Scientist: The target is an effector-binding transcription activator from Rhodospirillum rubrum: MPALDVRPLPAMIFASLRHIGPYGEAGETFRKITDWAVSEGVMTPETQILGLSYDDPKTTPAEILRYDACVTLKTPVALPPGMQLMALPACSWVMMTHKGPYETMGETFTKLYAALAEHPTLVPIATGAIEIYVNDPATTAPADLITELGVAVLEGADGF

The starting minibinder is: MTRREQIEEIFEELIQEVKEYAEKAGKSEKEIIEILRNMRSNQLFFGEEEEDIFEMLIERLER

Colleague: All the structures and binding outcomes here are computed, and none is measured.

Scientist: In the first trial, is binding preserved with A25F+I35V+Q43H+G47A?

Colleague: No, predicted binding falls sharply. On binder helix 2, H43 gives up glutamine's hydrogen bond to target R66 and lies against M86. In the following loop, A47 loses glycine's backbone hydrogen bond to target I125, perhaps because alanine bends less freely. F25 reaches more target surface, but the combination fares poorly, so the start remains the baseline.

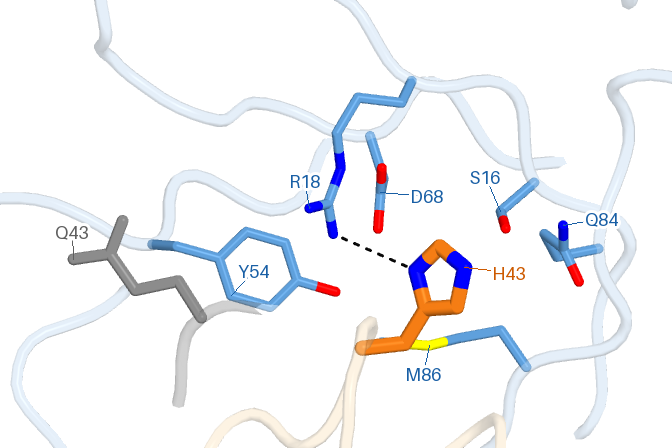
Q43H near target Y54 and M86, with the old side chain gray, the new one orange and target residues blue. Each close-up shows one of several predicted models, with close polar atoms joined by dashes; the text goes by what most predictions agree on, which may be fewer bonds.

Scientist: I only have budget for variants that improve binding. Does R3Q+L14F+Y21L+F45M qualify?

Colleague: It doesn't; predicted binding drops steeply. Binder F45, on helix 2, fills a largely hydrophobic pocket including target L52, Y54, L88 and W93, and methionine reaches only part of it. On helix 1, L21 loses tyrosine's broad packing and its hydrogen bond to the target T75 backbone. Either lost ring could matter.

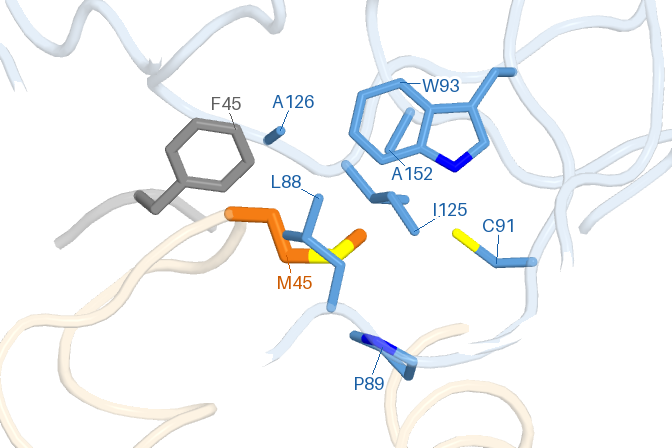
F45M beside target L88, W93 and A126.

Scientist: True or false: E17W+S41E+F45L+E50F would boost affinity.

Colleague: False; predicted affinity goes down. L45 keeps backbone bonds to target T127 and G128 but no longer reaches L52, L88 or W93, suggesting that leucine underfills the pocket. F50 loses glutamate's contact with target I125, while W17 spreads onto target M12 and I13.

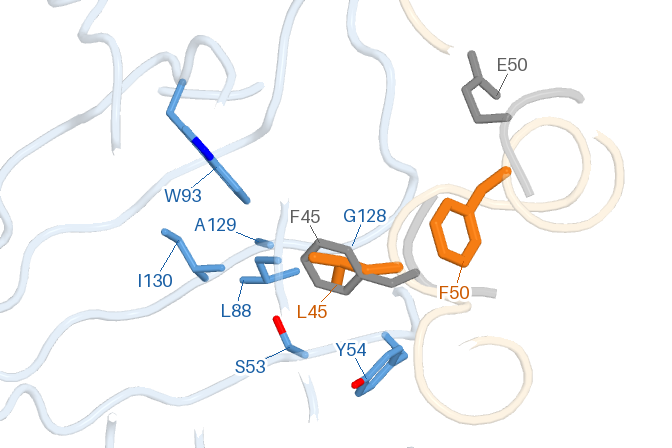
F45L and E50F, with target Y54, L88 and W93.

Scientist: Is R3H+L14I a weaker or stronger partner?

Colleague: Much weaker, the prediction says. Binder position 3 only grazes the target either way, and I14 meets target A87, L88 and P89 just as leucine does. The contacts don't explain the drop, though isoleucine's branch near the backbone generally suits helices less well.

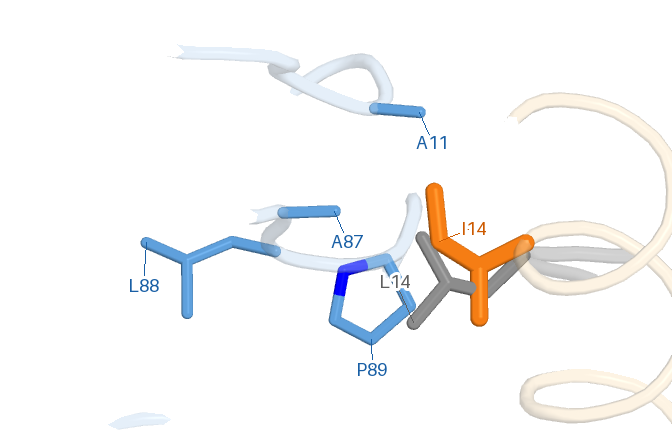
L14I against target A87, L88 and P89.

Scientist: Would K24I+N38E+Q43N+F46A hurt the binder's grip?

Colleague: Yes, it is expected to weaken binding. Binder F46, near the end of helix 2, covers target L88, P89, I125 and A126, and alanine leaves that greasy patch bare. The shorter N43 also loses the hydrogen bond to target R66. Both losses plausibly contribute.

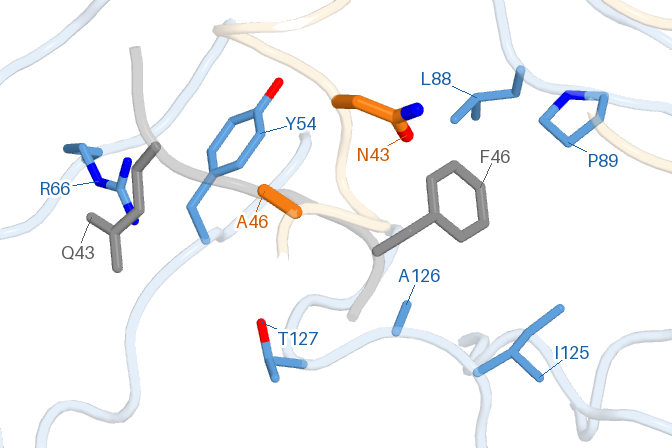
F46A and Q43N, with target R66, L88, P89 and I125.

Scientist: Can I10K+V18H+A25P+F46Q be regarded as beneficial?

Colleague: No, it is predicted to be highly detrimental, and no reliable bound arrangement emerges. I can only infer why: lysine and glutamine replace hydrophobic binder residues that both rest on target P89, and proline may disrupt helix 1.

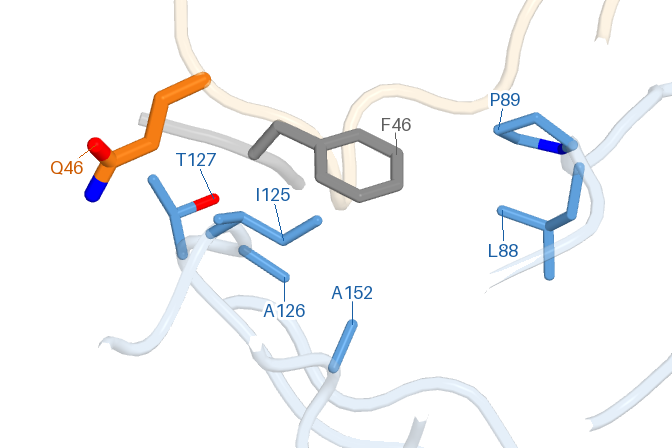
F46Q with target L88, P89 and I125.

Scientist: Does binding survive I7V+L14F+V18I+F46L?

Colleague: It's reduced in the model. The smaller V7 hardly reaches target L154, and L46 only brushes target A126, so hydrophobicity alone seems insufficient there. F14 meets the same residues as leucine, and I18 settles against target A87.

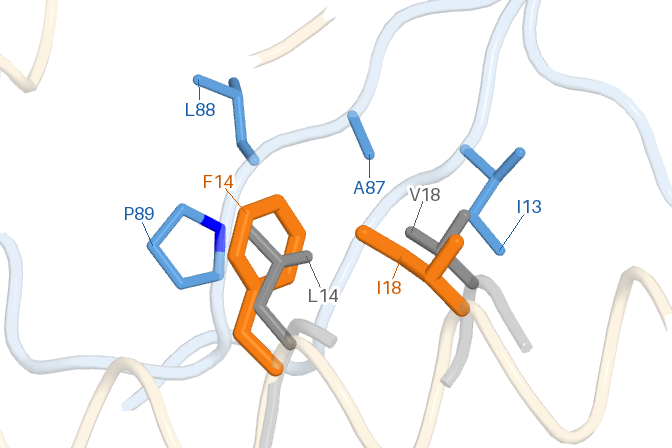
L14F and V18I near target I13, A87, L88 and P89.

Scientist: Does A25E+N42Q+G47A+E50K earn a place in my budget?

Colleague: It doesn't; computed binding goes far down. E25 and Q42 add hydrogen bonds to target A78 and Y54, but A47 again loses the backbone bond to target I125. Binder F45 also loses its contact with target L52 and its bond to G128. New polar contacts apparently cannot offset a disturbed pocket.

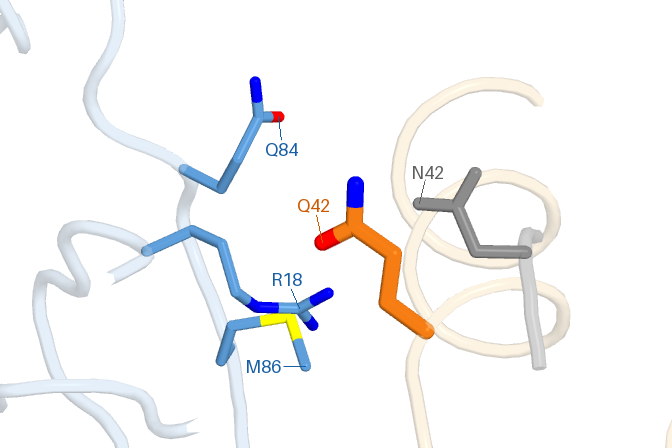
N42Q near target R18, Q84 and M86.

Scientist: True or false: Q6R+L44S would raise affinity.

Colleague: True, predicted affinity goes up. On helix 1, the long, positive R6 keeps glutamine's contact with target L154, adds hydrogen bonds to the E155 and G156 backbone, and forms a salt bridge with D158. On helix 2, S44 keeps its backbone bond to target T127 and gains a hydrogen bond to R66. Either mutation may be responsible, and both enter the baseline.

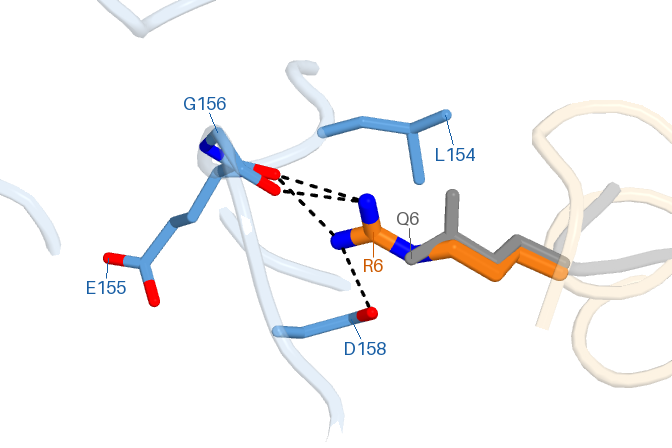
Q6R beside target L154, E155, G156 and D158.

Scientist: Against that baseline, is R3M+F11V weaker or stronger?

Colleague: Far weaker, as modelled. M3 gains packing against target V123 and L154, while V11 loses a glancing contact with target P89. Farther away, binder S44, F46 and G47 each lose a contact. The small changes at the mutated sites don't readily explain such a fall.

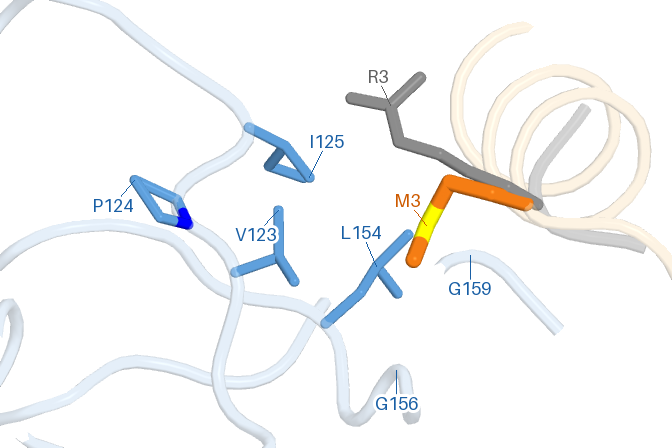
R3M near target V123, L154 and G159.

Scientist: Would I10L+E13N+N42D+Q43M loosen the grip?

Colleague: No, it is predicted to improve it. D42, on helix 2, trades a hydrogen bond to target Q84 for a salt bridge with R18, although it also sits near the negative target D68. L10 still rests on target P89 and C91, M43 stays on M86, and N13 makes no lasting contact. Binder F46 gains a backbone bond to target T127 as G47 loses its bond to I125. The salt bridge is a plausible but unisolated contributor, and all four mutations join the baseline.

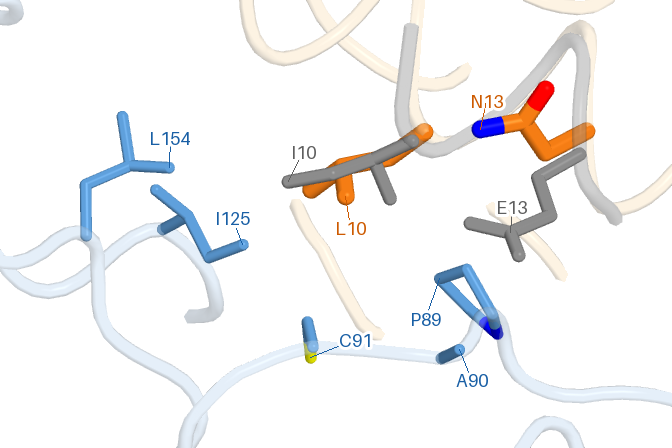
I10L and E13N near target P89, A90 and C91.

Scientist: Is F11Q+M39S+F46Y+E50D beneficial for engaging the target?

Colleague: No, it is strongly detrimental in the prediction, and the binder shifts position. Y46 leaves phenylalanine's hydrophobic patch, possibly because its hydroxyl fits poorly there. Q11 loses target P89, and the small S39 hydrogen-bonds to target A87 but abandons methionine's contacts with L85 and M86.

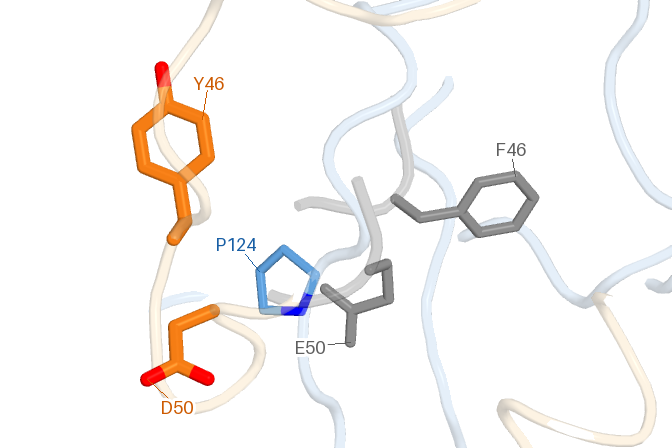
F46Y and E50D, with target P124.

Scientist: Is binding preserved with L10P+F45D?

Colleague: No, predicted binding is greatly reduced. D45 gives up most of the hydrophobic pocket and pairs with target R18 and R66, while binder D42 loses its own bridge to R18. Those charge pairs seem a poor substitute for a buried ring. P10 also loses close packing and probably distorts helix 1.

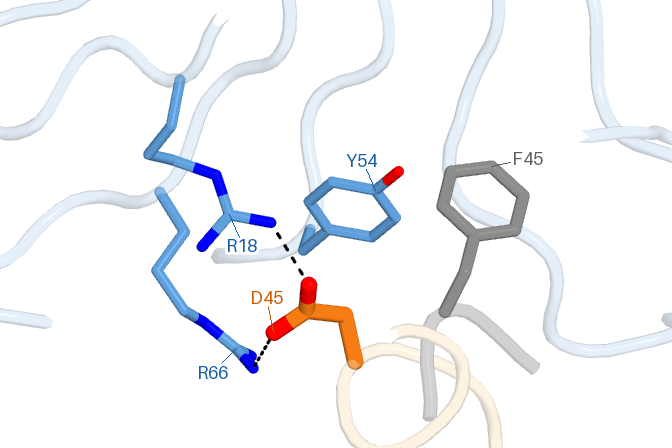
F45D with target R18, Y54 and R66.

Scientist: Does L10A+Y21W+F45L+E50Q qualify for my improvers-only budget?

Colleague: It doesn't; predicted binding plunges. A10 is too short to do more than skim target P89. L45 again misses target L52 and W93, and this time loses its backbone bonds too. W21 keeps broad contact and finds different backbone partners, so the two smaller hydrophobic residues are likelier culprits.

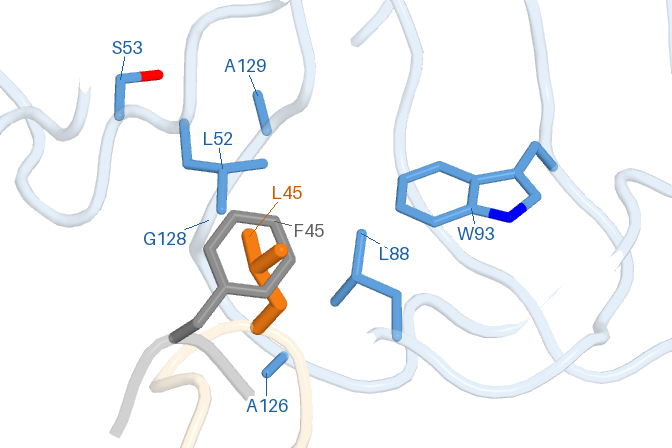
F45L with target L52, L88 and W93.

Scientist: True or false: R3K+F54W would boost affinity.

Colleague: False; predicted affinity stays about level, and the baseline stands. K3, also long and positive, keeps arginine's hydrogen bond to the target P124 backbone and adds packing on V123 and I125. Binder position 54, on helix 3, has no persistent target contact with either ring.

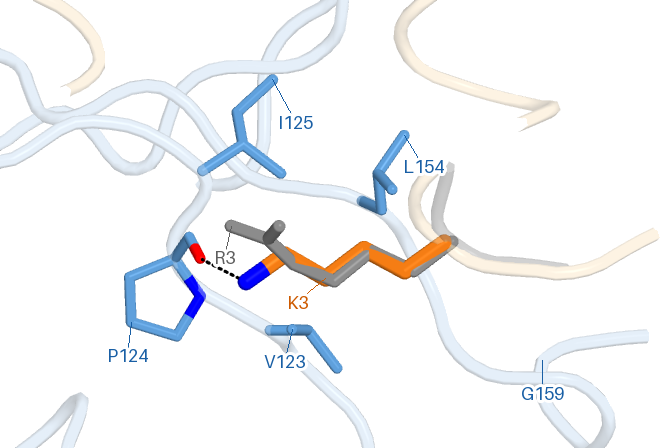
R3K beside target V123, P124 and I125.

Scientist: Is L10F+F11Y+K24Q+F45W a weaker or stronger partner?

Colleague: Considerably weaker, by prediction. W45 occupies much of the pocket but loses target L52, I130 and the G128 backbone bond, so the larger ring may not seat as well. F10 reaches additional target residues, I125 and L154, but neighbouring Y11 loses P89.

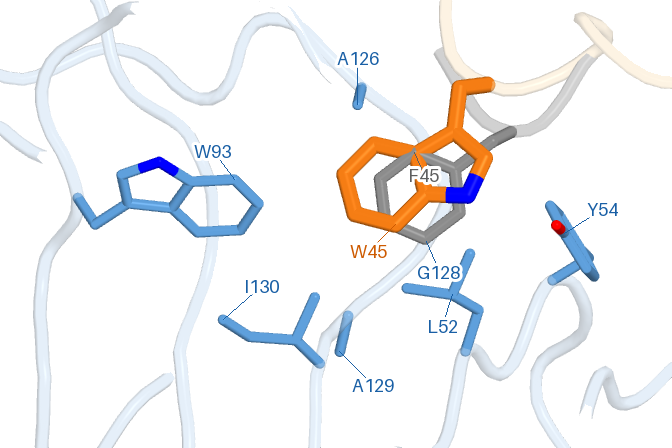
F45W with target L52, Y54, W93 and I130.

Scientist: Would E17V+E48K hurt the grip?

Colleague: No, modelled binding holds roughly steady, and the baseline is unchanged. On helix 1, V17 keeps the contact with target A11 and adds I13, while binder R3 loses its bond to target P124. Position 48 stays off the interface, which may be why reversing its charge is tolerated.

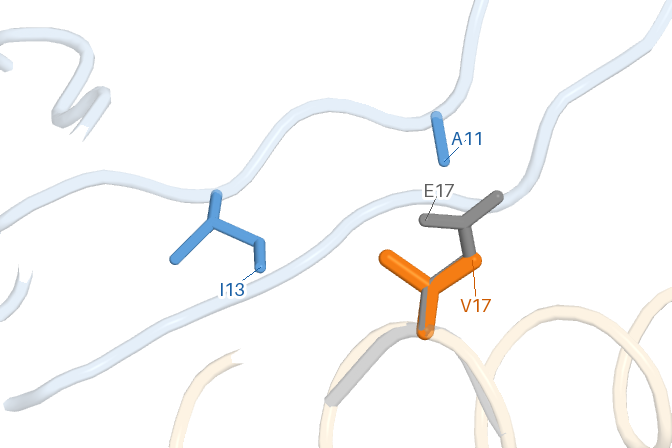
E17V beside target A11 and I13.

Scientist: Can L14I+Y21K+F46Y+E50K be considered beneficial?

Colleague: No, the expected effect is severely detrimental. K21 loses tyrosine's packing and its bond to target T75. Y46 retains target I125 and A126 but loses L88, P89 and the T127 backbone bond. K50 also brings a positive charge near target R18, which should repel it.

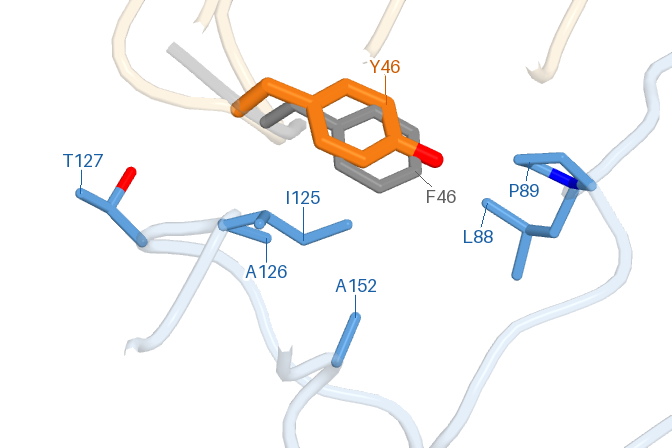
F46Y with target L88, P89, I125 and A126.

Scientist: Does R6A+V18Y preserve binding?

Colleague: No, it's predicted to be reduced. A6 still touches target L154 but cannot hydrogen-bond to the E155 backbone as arginine does. The bulky Y18 reaches target L85 while binder Y21 loses L73 and L85, which suggests crowding along helix 1.

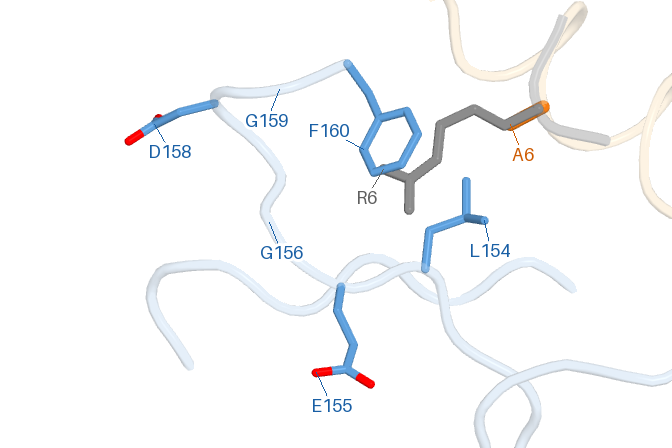
R6A near target L154, E155 and F160.

Scientist: Which design is best overall?

Colleague: The baseline carrying Q6R+I10L+E13N+N42D+Q43M+L44S, which is predicted to bind better than the start, with a confidently modelled interface: MTRRERIEELFENLIQEVKEYAEKAGKSEKEIIEILRNMRSDMSFFGEEEEDIFEMLIERLER

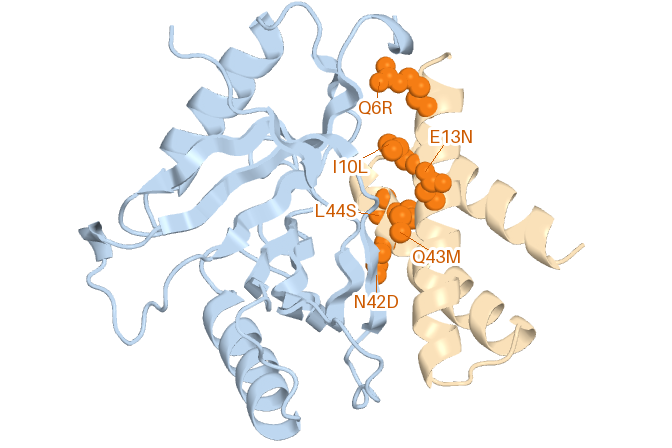
The final complex, with the target pale blue, the binder pale orange and side chains that differ from the start as orange spheres.

Scientist: So what does this target want from a binder?

Colleague: The predictions favor phenylalanine at binder position 45, filling the pocket around target L52, Y54, L88 and W93, and another at 46, covering L88, P89, I125 and A126. Both also make backbone bonds to target T127. Along helix 1, they favor leucine or isoleucine at 10, phenylalanine at 11 and leucine at 14, all around target P89, with tyrosine at 21 against target I13, T75 and P76. Methionine at 39 covers target L85 through A87.

Around that hydrophobic core, the favored polar residues are arginine at 6 reaching the target E155 backbone, aspartate at 42 facing target R18, and serine at 44 bonding to target R66. Binder positions 48 and 54 look tolerant, as do lysine at 3 and valine at 17.

The predictions argue against replacing the rings at 21, 45 or 46, even with other aromatics, and against helical prolines, a very small or charged residue at 10, or alanine in place of G47. Every trial combines mutations, so these single-position preferences remain inferences.